# Reshaping a nanobody interface with toxin CcdB

The target, toxin CcdB from Sphingomonas (possibly one domain of it): MAQFDVYRVPSTGGLAVDVQSDLLNHLRTRLVIPLLEGTDSDWPMPRLAPKVEVDGKLFTLATPFMIGVPLAELGGVAGSLSGQGYEIMAAVDVLLTGI

The starting nanobody: EVQLQASGGGLVQAGGSLRLSCAASGSISNIIAMAWYRQSPGKERELVAKSRFGLKTYADSVKGRFTISNDAAKNTVDLQMNSLKPEDTAVYYCNAEDLAKPDPLGLPREVWGQGTQVTVSS

Predicted structure:
Amino acid sequence: MAQFDVYRVPSTGGLAVDVQSDLLNHLRTRLVIPLLEGTDSDWPMPRLAPKVEVDGKLFTLATPFMIGVPLAELGGVAGSLSGQGYEIMAAVDVLLTGI
Amino acid sequence: EVQLQASGGGLVQAGGSLRLSCAASGSISNIIAMAWYRQSPGKERELVAKSRFGLKTYADSVKGRFTISNDAAKNTVDLQMNSLKPEDTAVYYCNAEDLAKPDPLGLPREVWGQGTQVTVSS
């Protein structure tokens, strides 16, 4: 369990990225952002919803739908987005501060 | 697009049980929530149960009697209805929240299935 791990979400059948600090791995919940499949996005402010790549496939980061979930609702790790951590955290900053 | 198919309705005596099933098909990879609503004649459609990222919520009138469960491998959401009462008589609708093309305010688009009739006799 590490920041920017990509989880399978059994309840949705989709993927979500863990954006919670590794310093808070003792908590029973993780703060995650859904990864959307598709070629286009109608999301406003492209910095809010950047494209990310997992295992050669592109996804849209659905930052406004960030949600805390119990560990029991997360499935297996499907990959890591640590290589795009700066861009993901920039999107979170846009959501939280507007800048 | 997402298409939803509800099934499992029918006639049952008070105190009995039914299990409703809703199957999702089409472009389902971005569905984040599935839910059951119901509508009685002359009333507005009301939420019965919802599963969003596995977090389950229920209407007060059905807590302890109804259980929502989902199987993402089969793309289904089920509603187990126990201890049924005549006031549970309604058309039950399944609903999905799809994020593939949300509106500009970031709201998910809702998809509705056709209803299935549940009738509980006294």
């Amino acid at each position: 369990m590490a920041q920017f791990d990509v989880y399978r979400v059994p309840s949705t059948g989709g993927l979500a990225v863990d954006v919670q600090s590794d310093l808070l791995n003792h908590l029973r919940t993780r703060l995650v952002i859904p990864l959307l499949e598709g070629t286009d996005s109608d999301w406003p402010m492209p910095r809010l919803a950047p494209k990310v790549e997992v295992d050669g496939k592109l996804f849209t980061l659905a930052t406004p739908f960030m949600i805390g979930v119990p560990l029991a609702e997360l499935g297996g790790v499907a990959g890591s987005l640590s290589g795009q951590g700066y861009e993901i955290m920039a999107a979170v900053d846009v959501l939280l501060t507007g800048i | 697009e997402v298409q939803l198919q509800a099934s499992g309705g029918g006639l049952v005596q008070a105190g009995g049980s039914l299990r409703l099933s809703c199957a999702a098909s089409g472009s389902i990879s971005n569905i984040i929530a599935m839910a059951w609503y119901r509508q009685s004649p002359g009333k507005e459609r009301e939420l019965v149960a919802k599963s969003r990222f596995g977090l389950k919520t229920y209407a007060d009138s059905v807590k302890g009697r109804f259980t929502i469960s989902n199987d993402a491998a089969k793309n289904t959401v089920d509603l187990q209805m126990n201890s049924l009462k005549p006031e549970d008589t309604a058309v039950y609708y399944c609903n999905a929240e799809d994020l593939a093309k949300p509106d500009p305010l970031g709201l998910p688009r809702e998809v509705w299935g056709q209803g299935t009739q549940v009738t509980v006799s006294s």

The site combined a largely nonpolar target surface (Pro34, Leu36, Trp43, Phe65, Ile67, Val69) with polar loop residues such as Ser11, Thr12 and Glu37. The nanobody met it with all three binding loops, CDR1 to CDR3, and framework Asn70. Numbering is sequential along each chain, not by an antibody scheme.

All structures and binding outcomes here are predictions from modeled interfaces, not measurements. Each trial was compared with the incumbent, the best design up to that point.

## Trial 1: F53K + L99R + P108N

This combination was predicted to be very harmful. The binder's Phe53 (CDR2) had rested on target Thr12, Pro34, Ile67 and Val69, while its Leu99 and Pro108 (CDR3) shared target Phe65. No reliable pose emerged, plausibly because charged and polar groups suited these greasy surfaces poorly.

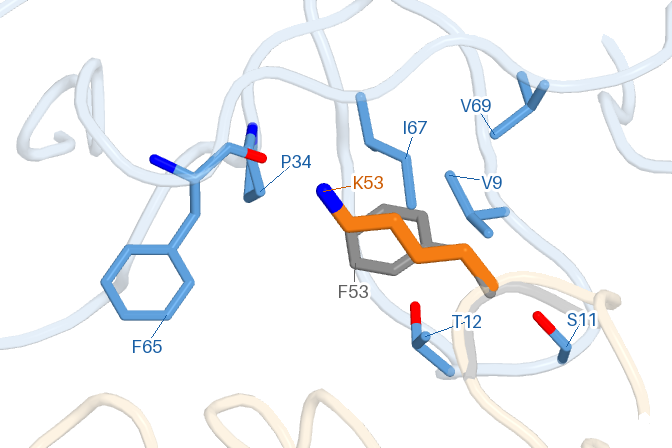
F53K, laid onto the earlier design's pose near target Pro34, Ile67 and Val69, with the old side chain gray, the new one orange and the target blue. These views use one predicted model apiece and draw its polar contacts as dashes; the discussion ignores those that don't recur across predictions.

## Trial 2: S29F + N30Q + I32D

The calculation disfavored these CDR1 changes and left the pose uncertain. The binder's Ser29 and Asn30 had lain against target Glu37, with Asn30 hydrogen-bonding to its backbone, and Ile32 had touched target Phe65. Aspartate beside an aromatic ring may have been costly, but no change could be blamed individually.

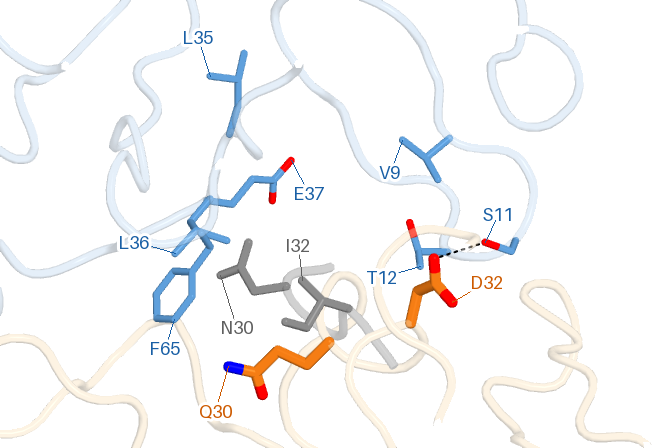
N30Q and I32D, with target Leu36, Glu37 and Phe65.

## Trial 3: N30E

N30E alone was strongly disfavored. The variant had no dependable binding geometry. Unlike asparagine, a glutamate side chain cannot donate a hydrogen bond to the backbone of target Glu37, and the two negative charges may also have repelled each other.

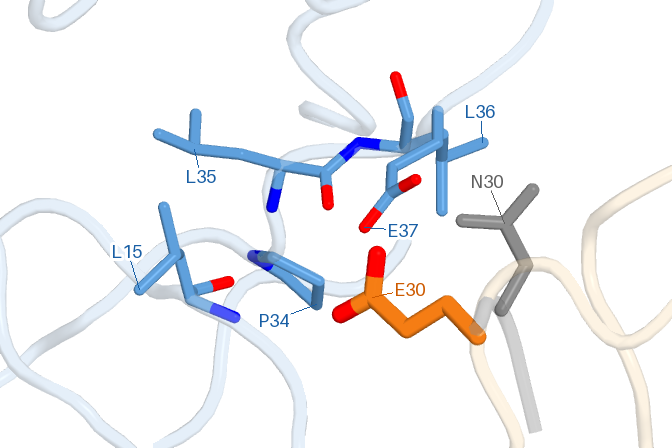
N30E, laid onto the earlier design's pose beside target Leu36 and Glu37.

## Trial 4: I32Y + P102V

This pair was predicted to be very helpful and became the incumbent. The binder's Tyr32 kept target Phe65 and also reached Pro34, suggesting that the larger ring covered more nonpolar surface. In CDR3, Val102 met target Trp43 as proline had.

Elsewhere, the binder's Ile28, Ser29 and Arg52 gained contacts with target Thr12, Glu37 and Ile67, respectively, while hydrogen bonds to target Ser11 disappeared. This trial could not divide the credit between the changes.

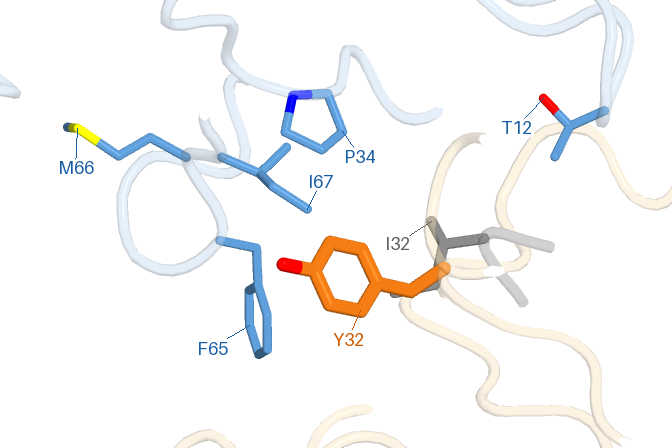
I32Y, with target Pro34, Phe65 and Ile67.

## Trial 5: N30R + Y32I + L99F

The calculation strongly disfavored this set. It removed the binder's new tyrosine, replaced Asn30 and enlarged Leu99, which had nestled against target Pro34, Leu36 and Phe65. Without a trustworthy pose, the cause remained unresolved.

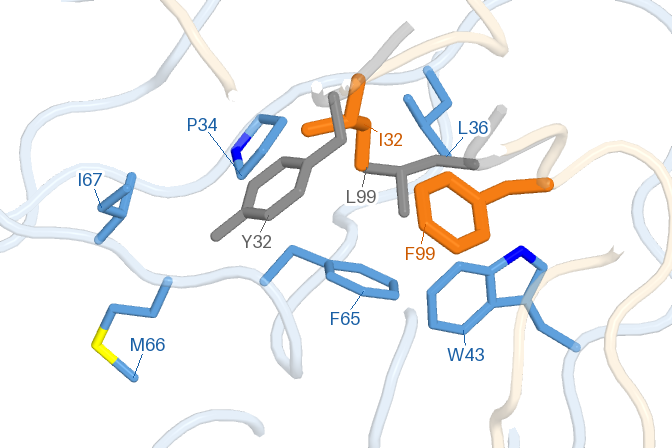
L99F and Y32I, with target Pro34, Leu36, Trp43 and Phe65.

## Trial 6: I28T

Predicted to be harmless but no improvement, I28T was not kept. Threonine gave up this CDR1 position's contact with target Thr12, and the binder's Ser29 lost its hydrogen bond. New contacts from the binder's Phe53 to target Val69 and Gly54 to target Ser11 may have compensated.

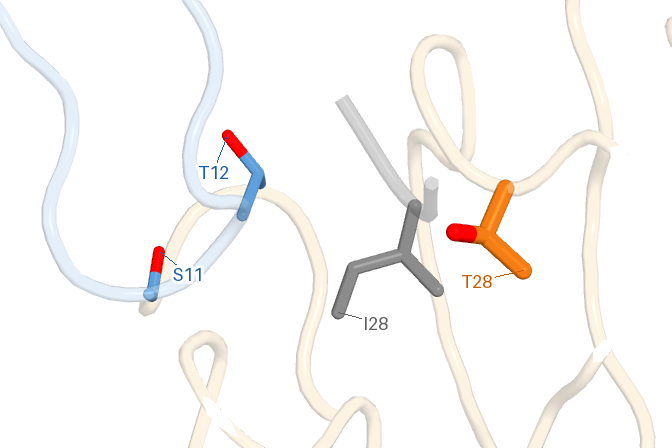
I28T, beside target Ser11 and Thr12.

## Trial 7: I28L + N30T + L99R

Together, these changes were predicted to be very harmful. The model could not place the binder with confidence. Arginine may have fitted badly on the nonpolar target patch that Leu99 had covered, although losing the binder's Asn30 could also have been responsible.

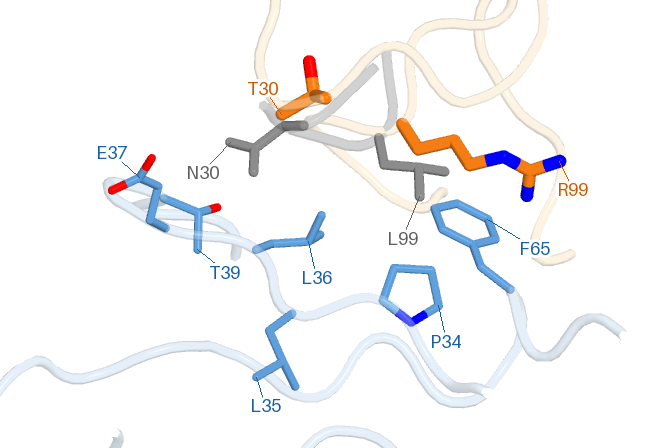
L99R and N30T, with target Pro34, Leu36, Glu37 and Phe65.

## Trial 8: K101Y

The calculation was indifferent to K101Y, so the incumbent stayed. In CDR3, the binder's Lys101 had formed a salt bridge with target Asp42, which tyrosine only grazed. The charge pair apparently added little, as often happens when water competes for both partners.

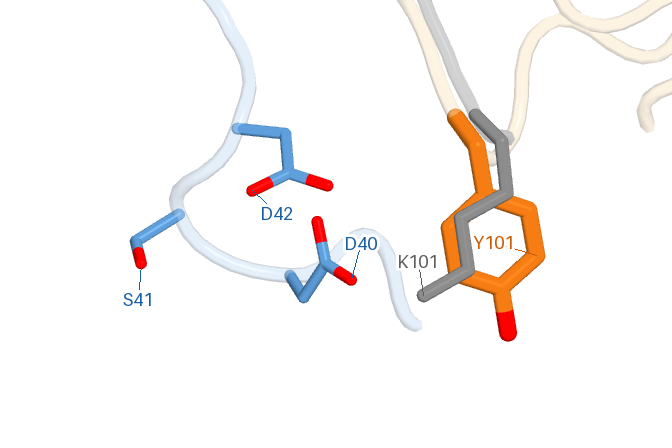
K101Y, near target Asp40, Ser41 and Asp42.

## Trial 9: N30H

Histidine at binder position 30 was disfavored. It preserved both the contact with target Leu36 and the hydrogen bond to the Glu37 backbone, so its own contacts did not explain the result. The neighboring binder residues Ile28 and Ser29 lost contacts, but similar losses had been tolerated in trial 6.

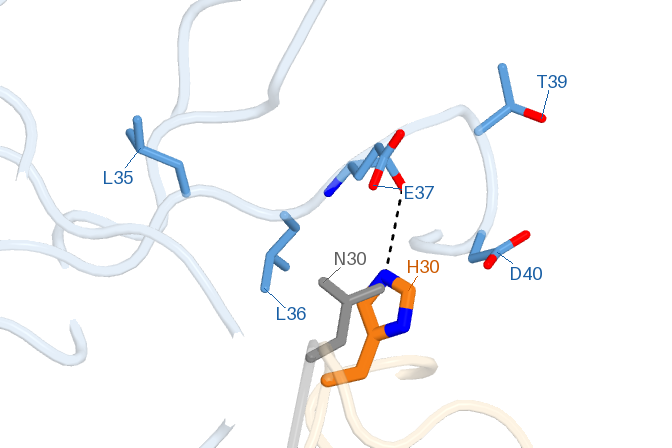
N30H, with target Leu36 and Glu37.

## Trial 10: I28T + G54S + G106V

This trio was predicted to be very harmful. The binder's Ser54 (CDR2) gained hydrogen bonds to target Ser11 and touched Glu73, whereas Thr28 and Val106 (CDR3) found no stable partner. Its Leu99 also left target Pro34.

Since I28T alone had been neutral, suspicion fell on the glycine replacements. Glycine permits backbone shapes that other residues resist, and new hydrogen bonds need not repay that strain.

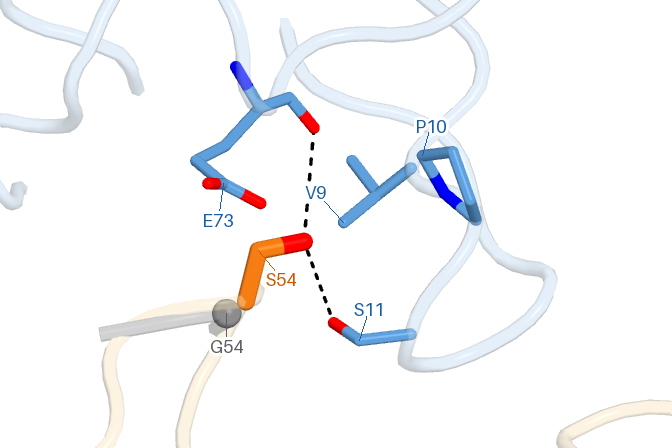
G54S, with target Ser11 and Glu73.

## Trial 11: N30W

The calculation disfavored N30W. Tryptophan spread across target Thr12, Gly14, Leu15, Pro34 and Leu36, exchanging the hydrogen bond to the Glu37 backbone for one to the Leu15 backbone. The pose shifted, and the binder's Tyr32 left target Pro34. The bulky ring seemed to win its contacts at the expense of the wider fit.

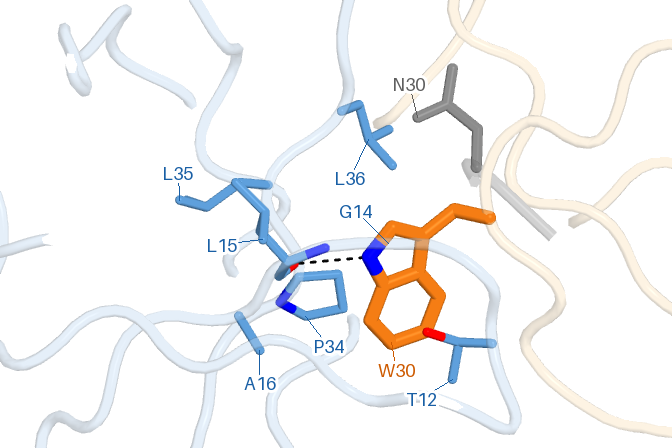
N30W, among target Thr12, Gly14, Leu15, Pro34 and Leu36.

## Trial 12: F53N

F53N was predicted to be harmful. The binder's phenylalanine had sat against target Val9, Pro34 and Ile67, which asparagine merely brushed. A small polar amide probably left this hydrophobic patch underfilled.

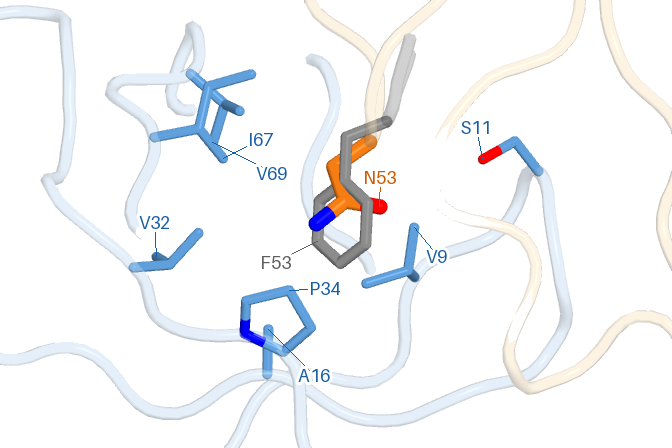
F53N, facing target Val9, Pro34, Ile67 and Val69.

## Trial 13: A100S

The calculation favored A100S, and it joined the incumbent. In CDR3, the binder's alanine had skimmed target Asp42, while serine lay lightly against Thr39, Ser41 and Trp43. A hydroxyl may suit this fairly polar edge, but such faint contacts did not explain the gain.

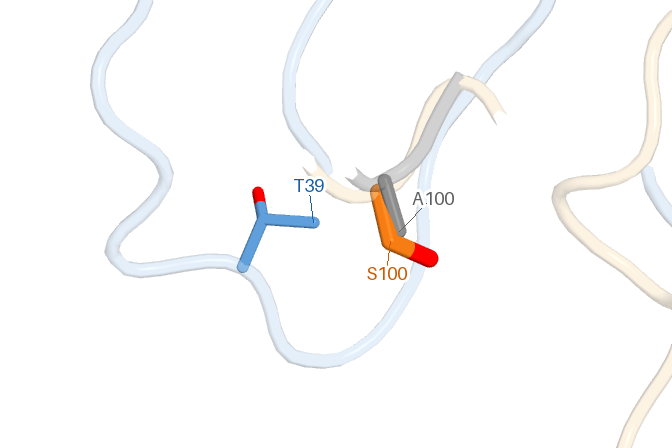
A100S, beside target Thr39.

## Trial 14: Y32I

Restoring isoleucine was predicted to be harmful. The binder's Tyr32 had covered target Pro34 and Phe65 and hydrogen-bonded to the Phe65 backbone. Isoleucine made only glancing contact with target Thr12 and Phe65, and the supporting contacts of the binder's Ile28, Ser29 and Arg52 vanished. This isolated reversal indicated that tyrosine had contributed to the gain in trial 4.

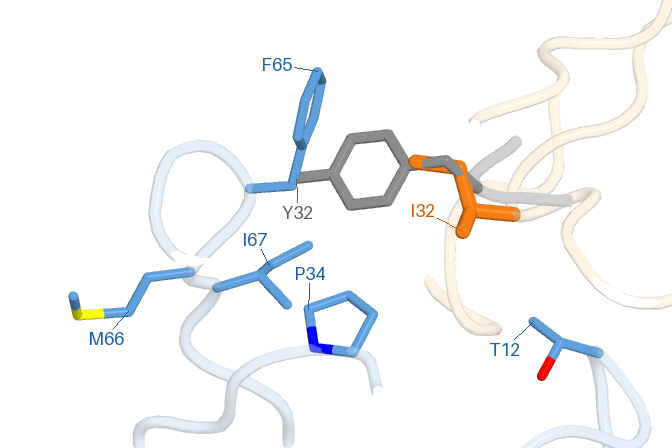
Y32I, with target Thr12, Pro34 and Phe65.

## Trial 15: S29R

Arginine at binder position 29 was predicted to be harmless, with no advantage, and was set aside. It replaced serine's hydrogen bond to target Glu37 with a salt bridge and reached target Gly13 and Gly14. The cost of ordering and desolvating a long, charged side chain may have canceled the benefit.

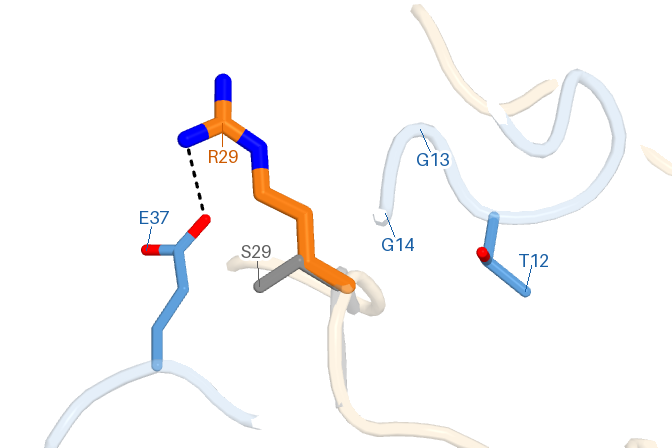
S29R, with target Gly13, Gly14 and Glu37.

## Trial 16: S29H

S29H was predicted to be helpful and was carried forward. Histidine kept a hydrogen bond to target Glu37 and lay against Gly13 and Gly14, although the binder's Phe53 lost target Ile67. Arginine had reached the same residues, so the advantage may have come from a compact, less flexible ring fitting against the glycines' exposed backbone.

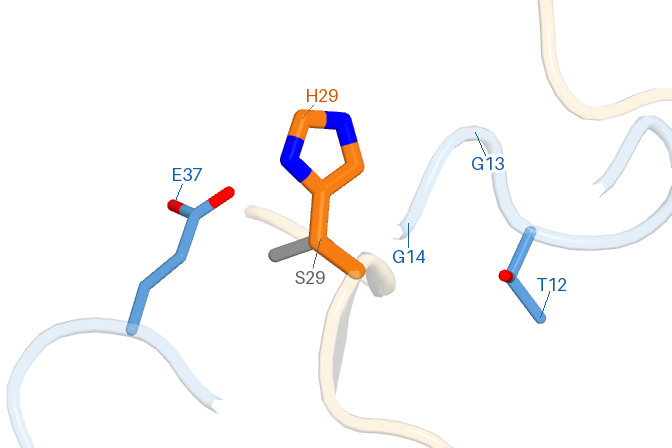
S29H, with target Gly13, Gly14 and Glu37.

## Trial 17: I28T + I31H + F53L

The calculation favored this combination, making it the incumbent. The binder's Thr28 now hydrogen-bonded to the target Thr12 backbone, while His31 (CDR1), like isoleucine before it, scarcely met Thr12. Its Leu53 kept target Val9 and Pro34 and traded Val69 for Ile67, preserving the hydrophobic cover.

The binder also gained hydrogen bonds from His29 to target Gly13 and Gly54 to target Ser11, and a salt bridge from Lys56 to target Glu73. Its Tyr32 lost the hydrogen bond to target Phe65. No single change could claim the improvement.

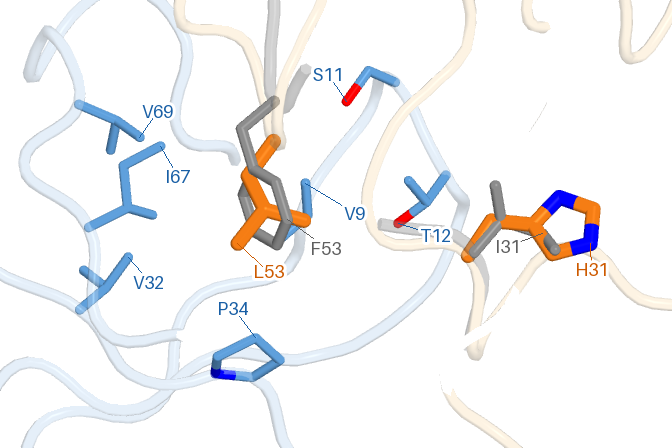
F53L and I31H, with target Val9, Thr12, Pro34 and Ile67.

## The resulting design

The best design carried I28T + S29H + I31H + I32Y + F53L + A100S + P102V. It had a confidently modeled interface and was strongly favored over the start.

Its sequence: EVQLQASGGGLVQAGGSLRLSCAASGSTHNHYAMAWYRQSPGKERELVAKSRLGLKTYADSVKGRFTISNDAAKNTVDLQMNSLKPEDTAVYYCNAEDLSKVDPLGLPREVWGQGTQVTVSS

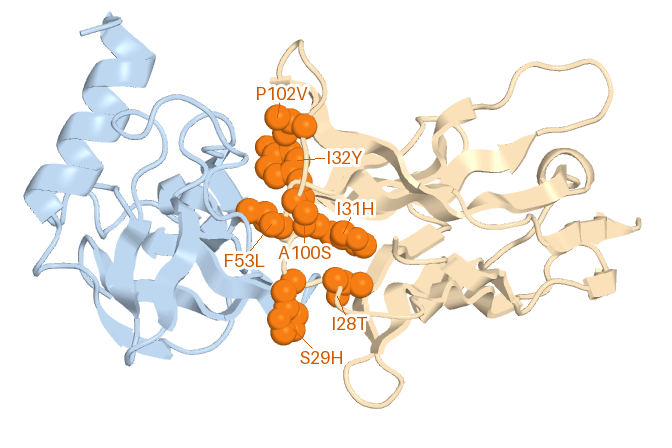
The whole final complex, with the target pale blue, the binder pale orange and side chains that differ from the start as orange spheres.

## What this target wants from a binder

The predictions favored hydrophobic cover of target Val9, Pro34, Leu36, Phe65 and Ile67. In the binder, that meant tyrosine at position 32 and phenylalanine or leucine at 53. Leu99 completed the cover, with Val102 against target Trp43, though neither was tested alone.

Around this core, the calculation preferred the binder's His29 against target Gly13, Gly14 and Glu37, Asn30 at the Glu37 backbone, and Ser100 at the edge. Binder positions 28 and 101 tolerated the substitutions tried singly.

The predictions argued against replacing the binder's Asn30, especially with glutamate, shrinking Tyr32 to isoleucine, or making position 53 polar. Replacing its Leu99, Gly54 or Gly106 also looked risky, on evidence from combined changes only. Extra contacts or a new salt bridge did not by themselves ensure better predicted binding.